Scientist: The target is a ketopantoate reductase family protein from Lactobacillus helveticus.

Target sequence: MKVTIVGGGNIGTQFAVHFAEKDHDVYIRTSKPSCFSSVLSIVNHNGDVIHQGKIKKATSSDKEAFENADLIFVTVPSFLMKKAADQMLPYLKKE

Starting minibinder: GRVLTDEEIKELSDMIIEVVKEIKEEEGDKSAKVILGVDVSQLQKEFKKLKDEGKLDEFKERLKEKMLEFKKLMEERKKQ

Backbone model:
Amino acid sequence: MKVTIVGGGNIGTQFAVHFAEKDHDVYIRTSKPSCFSSVLSIVNHNGDVIHQGKIKKATSSDKEAFENADLIFVTVPSFLMKKAADQMLPYLKKE
Amino acid sequence: GRVLTDEEIKELSDMIIEVVKEIKEEEGDKSAKVILGVDVSQLQKEFKKLKDEGKLDEFKERLKEKMLEFKKLMEERKKQ
Repeated sequence: MKVTIVGGGNIGTQFAVHFAEKDHDVYIRTSKPSCFSSVLSIVNHNGDVIHQGKIKKATSSDKEAFENADLIFVTVPSFLMKKAADQMLPYLKKE
Repeated sequence: GRVLTDEEIKELSDMIIEVVKEIKEEEGDKSAKVILGVDVSQLQKEFKKLKDEGKLDEFKERLKEKMLEFKKLMEERKKQ
């Protein structure tokens, strides 16, 4: 499935890694795509890598993030939820 | 704000996918988009609590409700 994570925080990234390990096409919608590599890691408190996953793309493009997505997982804080909904809305309409 | 172990996040991730597949099957529409819009800190706390109580079936039902509630919110916005 195409899985889009909205928000580039630590928790959203951990979900992205686990979805990628299950061979989903994972996109991260973030305002800072240049901060992400295509291979993301989960590390423990000692800095040891415990999981890695290859995501399809980190992007600031709403079209790339939401077009043809099967699951959109919104991980932003509650007060940003309305803004996230507005950004998704054009891509949830039937074409 | 990590509340869950890595193994628990994997377990929750698997359950999210399971619920998405159930919703798509029940709607009979493989092109249906499913949106999970939640406070992730609260979701993790709720998952941990219900797992510790042996009530993951109840958590799965709550997760499905959150996805359906967001769908209703998006439909209301289409009317504006």

Colleague: All structures and binding effects here are computed predictions, not laboratory measurements.

Scientist: The first variant has phenylalanine in place of Val20, which rests against target Met1 and Leu71, and valine in place of Ala32, which grazes target Asp70. Does predicted binding improve on our starting template?

Colleague: No, it declines. Binder Phe20 adds contact with target Asp70, but binder Lys21 and Lys24 lose their packing, perhaps crowded by the ring.

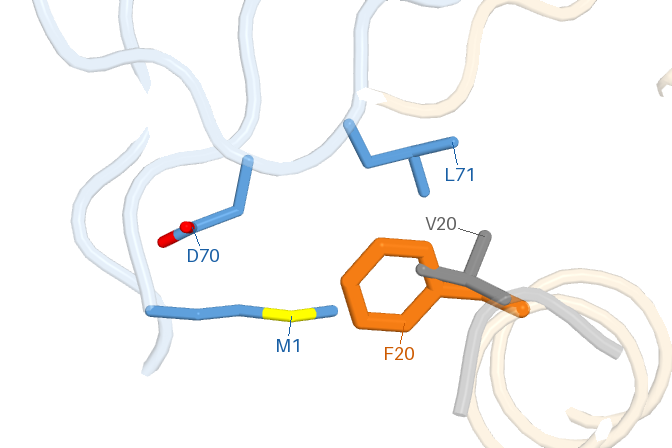
Phenylalanine in place of Val20 near target Met1, Asp70 and Leu71, with the old side chain gray, the new orange and target residues blue. In every panel, a dashed line is a polar contact in that particular model; a bond that most other predictions lack is treated as absent in the text.

Scientist: Binder Asp6 hydrogen-bonds to target His18 and His51, and binder Lys21 meets target Met1. Is weaker binding predicted with serine in place of Asp6 and aspartate in place of Lys21?

Colleague: No, comparable binding is predicted, so the template stays. Both positions lose packing, but serine still bonds to both histidines, suggesting a small polar group suffices.

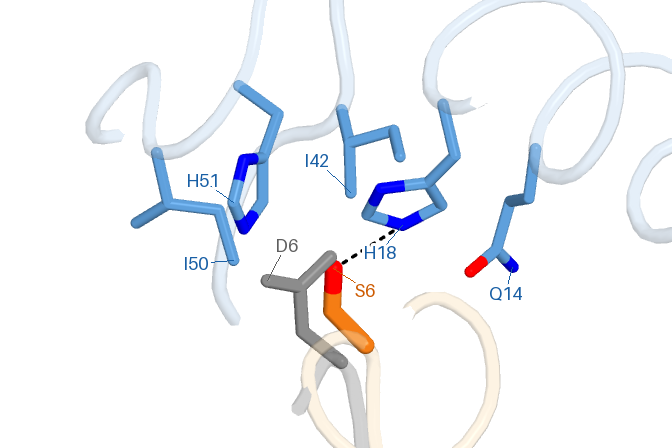
Serine in place of Asp6, near target His18, Ile50 and His51.

Scientist: Binder Leu36 pairs its backbone with target Ile72 and Val74 and touches Phe73; binder Val40 meets target Ile11, Phe73 and Thr75. Any penalty from isoleucine in place of Leu36 and leucine in place of Val40?

Colleague: None predicted, and no bonus, so neither is kept. The pairing survives, and the swaps add target Leu71 and Phe15 respectively, possibly offset by packing lost elsewhere.

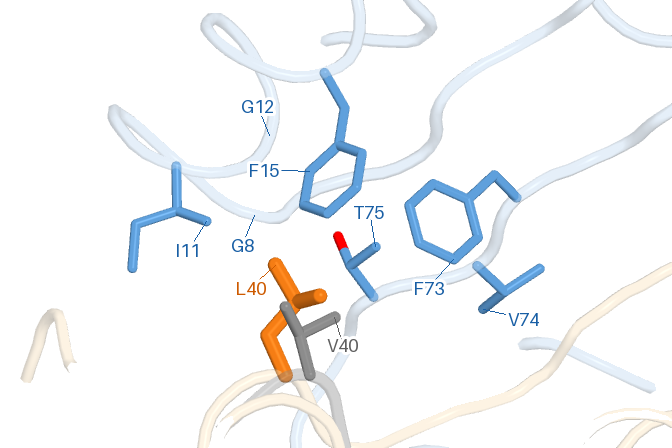
Leucine in place of Val40, near target Ile11, Phe15, Phe73 and Thr75.

Scientist: Binder Lys33 touches target Leu92, while binder Gly37 skims target Val74 and Met81. How do isoleucine in place of Lys33 and tyrosine in place of Gly37 change modelled affinity?

Colleague: They are predicted to raise it, and both enter the template. Isoleucine adds target Ala69 and Ile72. Tyrosine lies against target Val74, Met81 and Ala85 and hydrogen-bonds to the backbone of Met81 and Lys82. Both plausibly cover underused nonpolar surface.

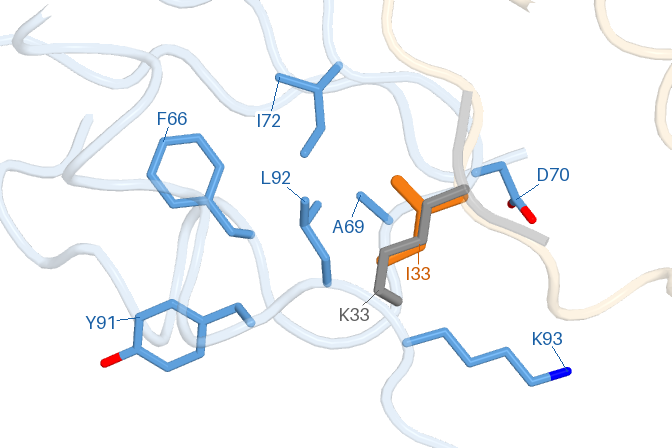
Isoleucine in place of Lys33, near target Ala69, Ile72 and Leu92.

Scientist: Binder Ile17 nestles against target Met1, Phe19 and His24; binder Val38 grazes target Val74 and Met81. Is binding expected to improve with valine in place of Ile17 and arginine in place of Val38?

Colleague: No, predicted binding declines. Both keep their neighbours, but binder Tyr37 loses target Ala85. The shorter valine may also fill its space less well.

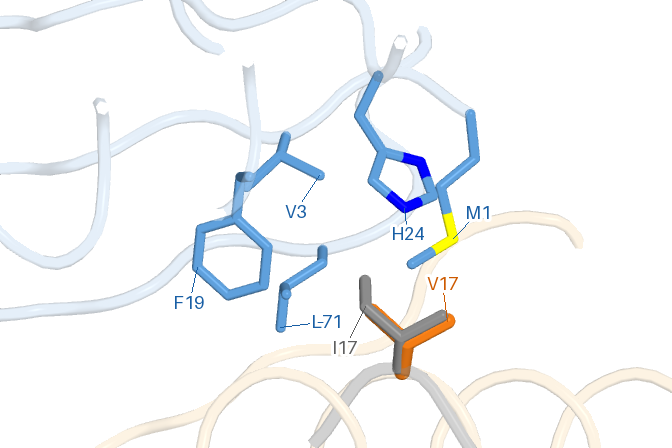
Valine in place of Ile17, near target Met1, Phe19 and His24.

Scientist: Is weaker binding expected with lysine in place of Ile9, which touches target Gln14, Phe15 and His18, and methionine in place of the strand-pairing Leu36?

Colleague: Yes, weaker binding is predicted. Lysine only hydrogen-bonds to target Gln14, and methionine shifts to target Val74 and Met81 without the backbone pairing. Lost packing or lost pairing could be responsible.

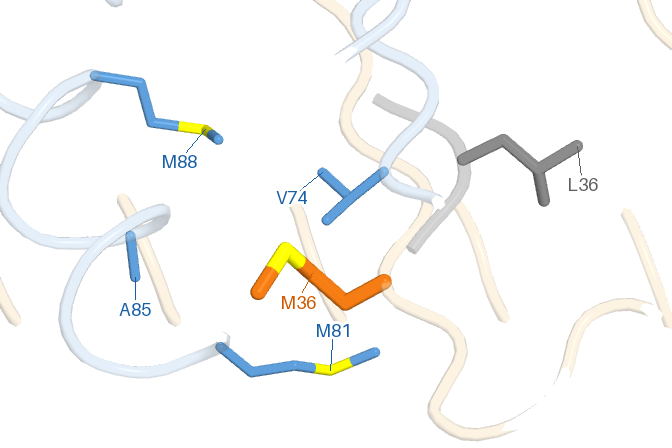
Methionine in place of Leu36, near target Val74 and Met81, with the old binder overlaid on the new pose.

Scientist: Binder Ser13 meets target Phe19, and binder Met74 meets target Leu89 and Leu92. Any penalty from aspartate in place of Ser13 and tryptophan in place of Met74?

Colleague: Yes, a predicted penalty, although they add target Phe15 and Ala85 respectively. Burying a charge against aromatic rings may be costly, or tryptophan may be too bulky.

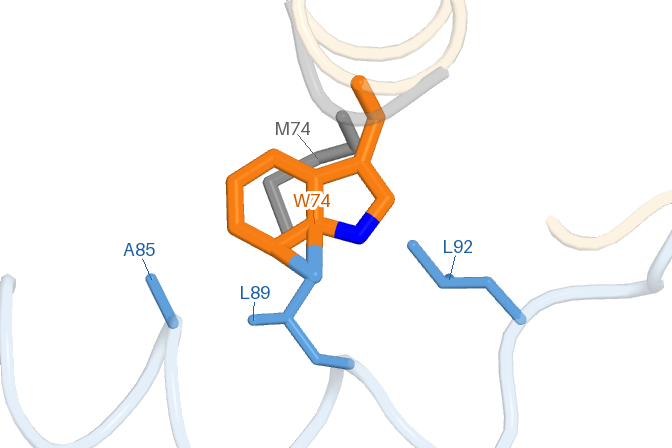
Tryptophan in place of Met74, near target Ala85, Leu89 and Leu92.

Scientist: Binder Lys10 touches target His18; binder Lys78 bonds to the backbone of target Leu92 and Lys93. How do serine in place of Lys10 and leucine in place of Lys78 change predicted affinity?

Colleague: Modelled affinity rises, and the template takes both. Serine hydrogen-bonds to target Lys22, while leucine settles against target Leu89, Leu92 and Lys93. Removing positive charges near target lysines may also help.

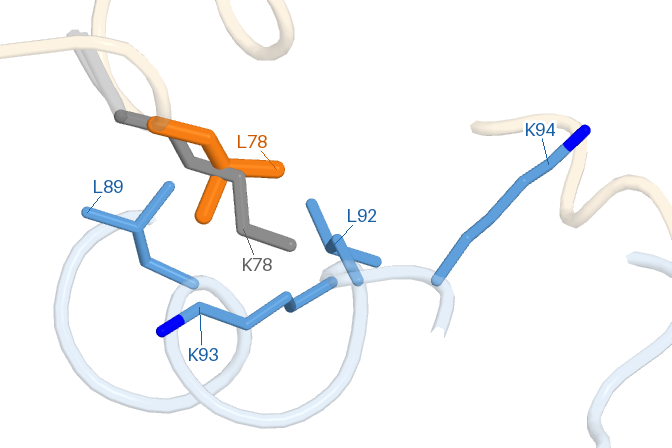
Leucine in place of Lys78, near target Leu89, Leu92 and Lys93.

Scientist: Binder Asp14 and Lys24 form salt bridges with target Lys22 and Asp70 respectively. Does predicted binding improve with tryptophan in place of Asp14 and histidine in place of Lys24?

Colleague: No, computed binding declines. Both bridges vanish, as do binder Ser10's bonds to target Lys22, suggesting these polar links matter.

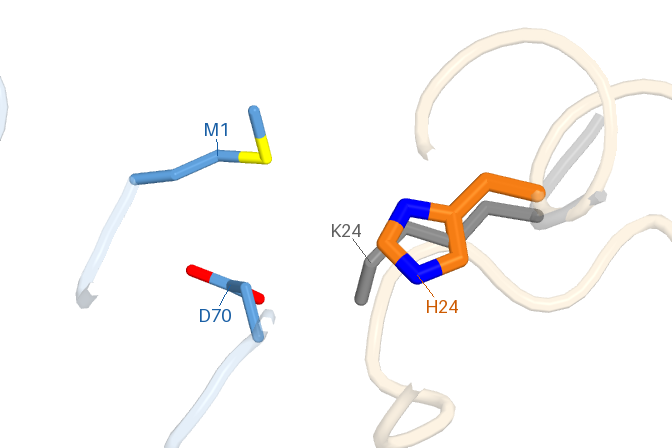
Histidine in place of Lys24, near target Met1 and Asp70.

Scientist: Is weaker binding expected with isoleucine in place of Leu12, which touches target Phe15, and phenylalanine in place of Leu36, beside target Phe73?

Colleague: Yes, far weaker binding is predicted. Those contacts persist, but binder Tyr37 loses its hydrogen bonds. The altered shapes may disturb neighbouring packing.

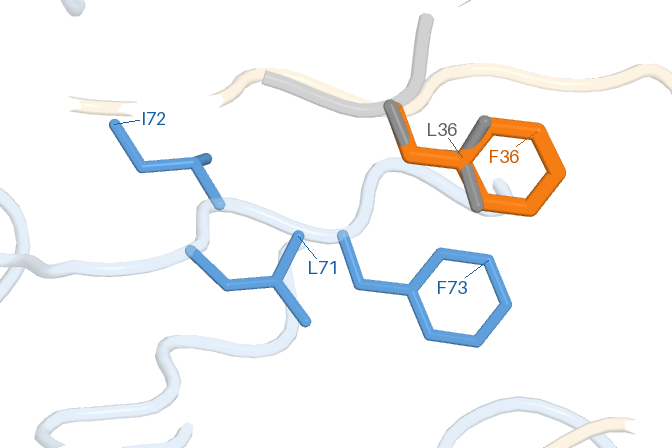
Phenylalanine in place of Leu36, near target Leu71, Ile72 and Phe73.

Scientist: Binder Val34 pairs its backbone with target Asp70 and Ile72. Any penalty from arginine in place of Val34, plus leucine in place of Ile9 beside target Phe15?

Colleague: Yes, a large predicted penalty. Leucine keeps the same partners, but arginine replaces the backbone pairing at target Asp70 with another hydrogen bond, and binder Lys24 stops packing there. A disturbed strand edge may contribute.

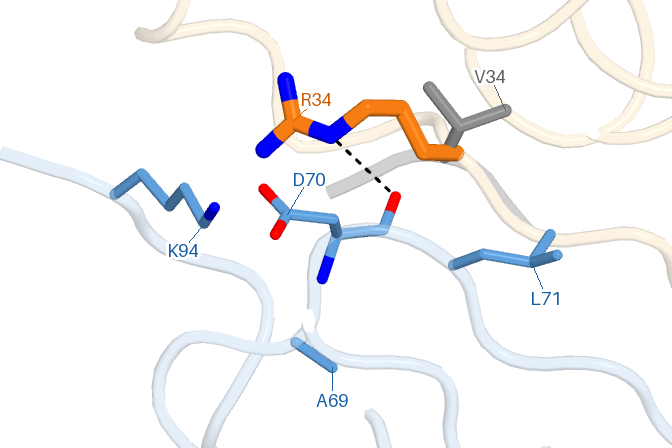
Arginine in place of Val34, near target Asp70 and Leu71.

Scientist: How does computed affinity change with alanine in place of Leu12, against target Phe15, and asparagine in place of Asp14, bridged to target Lys22?

Colleague: It is predicted to fall. Both still touch those partners, but the salt bridge and binder Tyr37's hydrogen bonds go. Alanine probably also covers less of the ring.

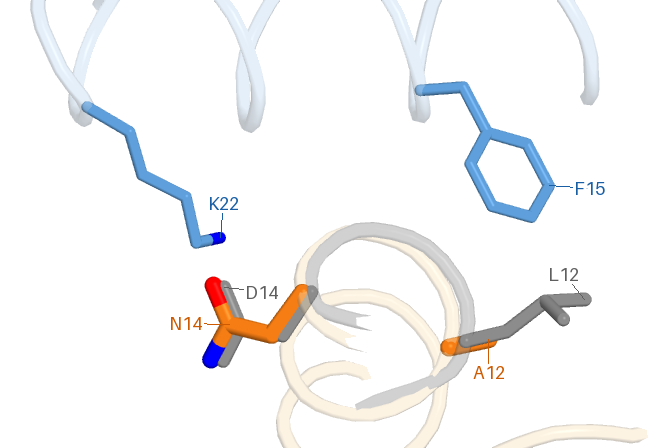
Alanine in place of Leu12 and asparagine in place of Asp14, near target Phe15 and Lys22.

Scientist: Is binding expected to improve with tyrosine in place of Asp6, bonded to target His18 and His51, and isoleucine in place of the strand-pairing Val34?

Colleague: No, predicted binding declines sharply. The pairing holds, but tyrosine leaves the histidines for target Ile42, Ile50 and the Val43 backbone. Its ring may be too large for that polar site, though isoleucine could contribute.

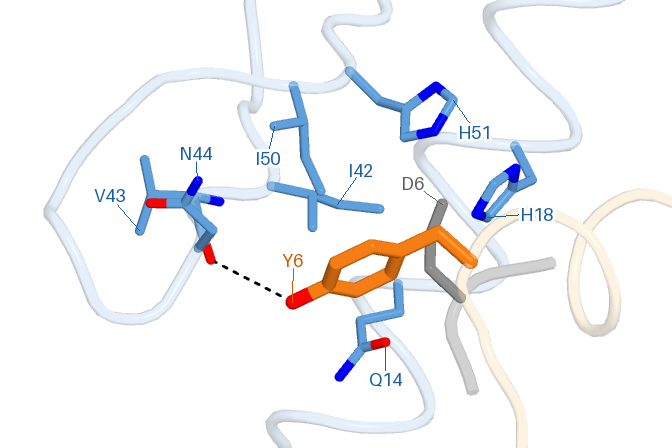
Tyrosine in place of Asp6, near target His18, Ile42, Val43, Ile50 and His51.

Scientist: Binder Leu73 and Glu75 have no lasting target contact. Is weaker binding predicted with glutamate in place of Leu73 and glutamine in place of Glu75?

Colleague: No, better binding is expected, and both join the template. Binder Glu73 stays unengaged, but glutamine bonds to the backbone of target Lys93 and Glu95. Binder Lys71 gains a salt bridge to target Glu95, which may approach more easily once binder position 75 is neutral.

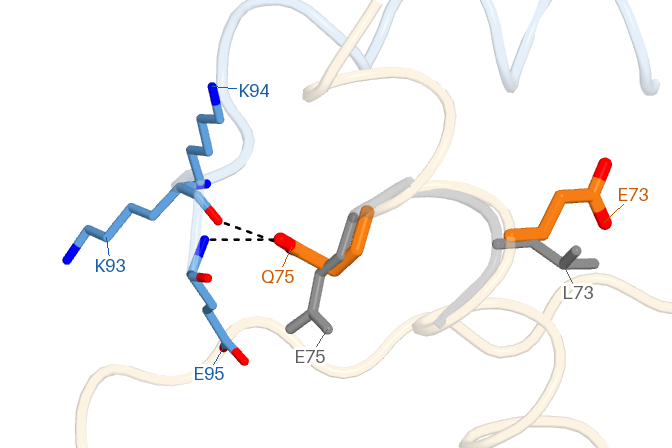
Glutamine in place of Glu75 and glutamate in place of Leu73, with target Lys93, Lys94 and Glu95.

Scientist: Any penalty from tyrosine in place of that hydrogen-bonding Gln75, and isoleucine in place of Leu78, which now touches target Leu89, Leu92 and Lys94?

Colleague: Yes, a large predicted penalty. Isoleucine retains both target leucines, but tyrosine only brushes target Leu92. Glutamine's bonds and binder Lys71's bridge disappear, probably loosening the hold on the target's tail.

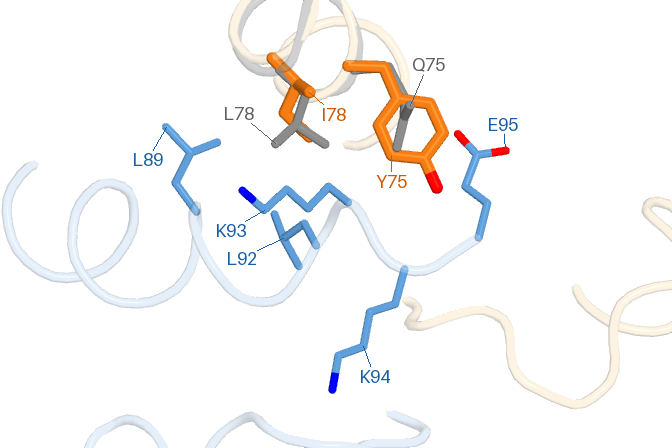
Isoleucine in place of Leu78 and tyrosine in place of Gln75, with target Leu89, Leu92 and Glu95.

Scientist: How does predicted affinity change with glutamate in place of Ile17, against target Met1, Phe19 and His24, and glutamine in place of Leu43, against target Phe73?

Colleague: Modelled affinity drops steeply. Glutamate bridges to target Lys22 and bonds to His24, but leaves Met1 and Phe19; glutamine makes no lasting contact. The polar gains apparently cannot replace hydrophobic packing.

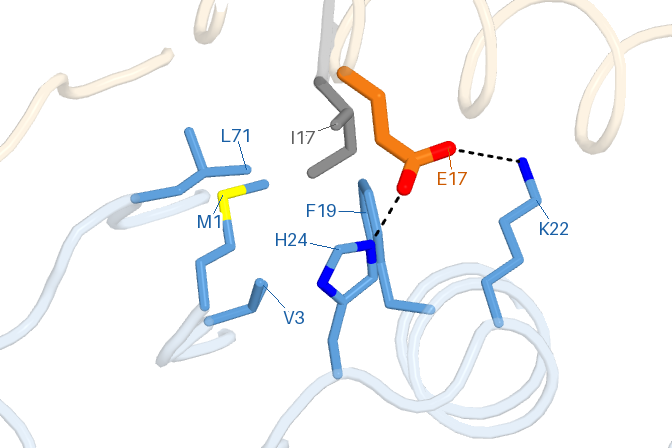
Glutamate in place of Ile17, near target Phe19, Lys22 and His24.

Scientist: Does modelled binding improve with phenylalanine in place of that same Ile17, and serine in place of Leu12, against target Phe15?

Colleague: No, predicted binding declines greatly. Serine scarcely reaches target Phe15, while phenylalanine trades target Met1 for Val3 and Leu71. One side chain may be too small and the other too large.

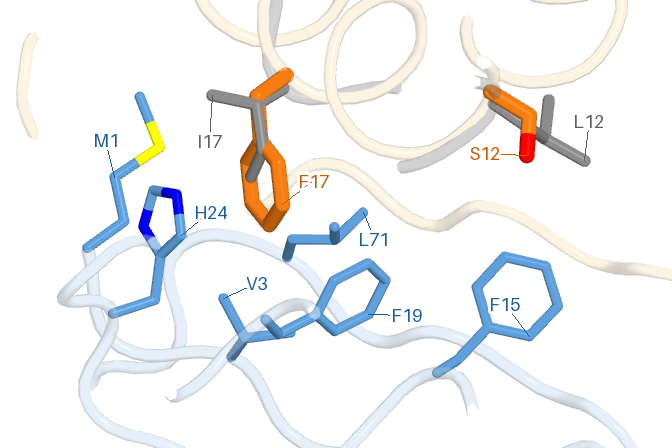
Phenylalanine in place of Ile17 and serine in place of Leu12, near target Val3, Phe15, Phe19 and Leu71.

Scientist: Is weaker binding expected with asparagine in place of Ser31, which grazes target Lys93, and arginine in place of Leu43, against target Phe73?

Colleague: Yes, weaker binding is predicted. Asparagine bonds to target Lys93's backbone, but arginine loses target Phe73, and binder Val34 unpairs from target Ile72. The losses probably outweigh the gain.

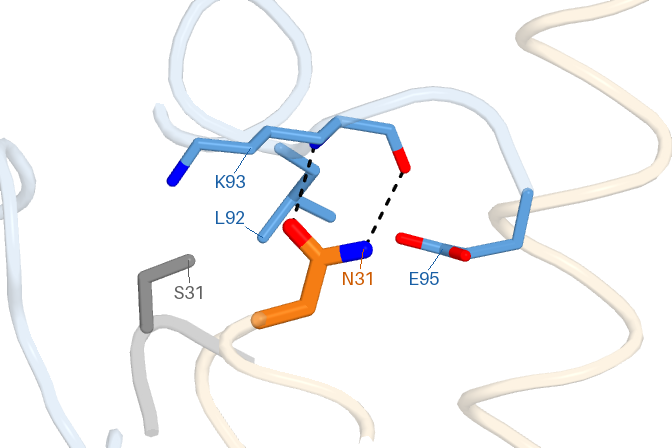
Asparagine in place of Ser31, near target Leu92, Lys93 and Glu95, with the old binder overlaid on the new pose.

Scientist: Any penalty from tyrosine in place of Ile9, against target Gln14, Phe15 and His18, and methionine in place of Lys21, against target Met1?

Colleague: Yes, a predicted penalty. Both keep their partners, but binder Asp6 loses its bonds to the target histidines, possibly displaced by the ring.

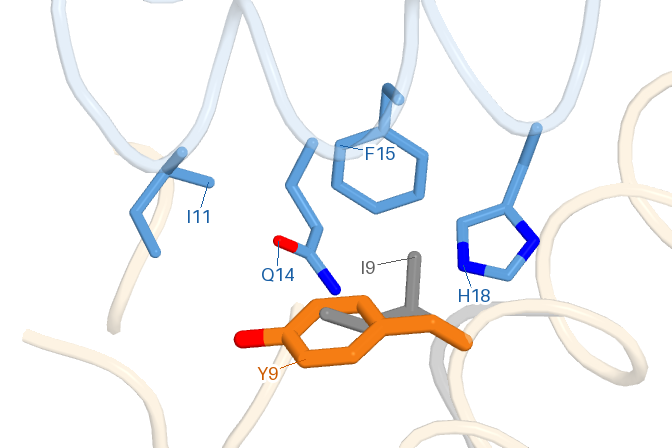
Tyrosine in place of Ile9, near target Gln14, Phe15 and His18.

Scientist: Which design is best overall?

Colleague: The template carrying Ser10, Ile33, Tyr37, Glu73, Gln75 and Leu78, predicted to bind far better than the start.

Its sequence: GRVLTDEEISELSDMIIEVVKEIKEEEGDKSAIVILYVDVSQLQKEFKKLKDEGKLDEFKERLKEKMLEFKKEMQERLKQ

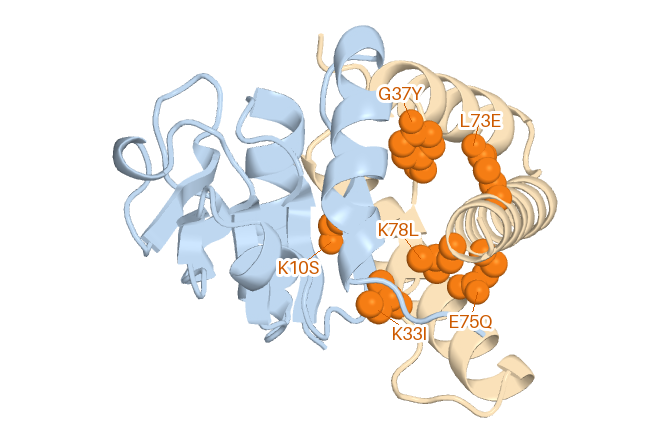
The final complex, with the target pale blue, the binder pale orange and changed side chains as orange spheres.

Scientist: What does this target want from a binder?

Colleague: The swaps come in pairs, so individual preferences are inferred. On the binder's first helix, the predictions favor aliphatic Ile9, Leu12, Ile17 and Val20 over target Phe15, Phe19 and Met1. Around them, they favor aspartate or serine at binder position 6 for the target histidines, binder Ser10 and Asp14 for target Lys22, and binder Lys24 for target Asp70.

In the middle, they favor binder Val34 and leucine or isoleucine at 36 pairing with the target strand, flanked by binder Ile33 and Tyr37, with binder Leu43 on target Phe73. On the binder's last helix, they favor nonpolar Met74 and Leu78 against target Leu89 and Leu92, with binder Gln75 and Lys71 holding the target's tail.

They disfavor rings at snug aliphatic sites, small or charged replacements in the hydrophobic patch, and swaps that break the strand pairing or salt bridges.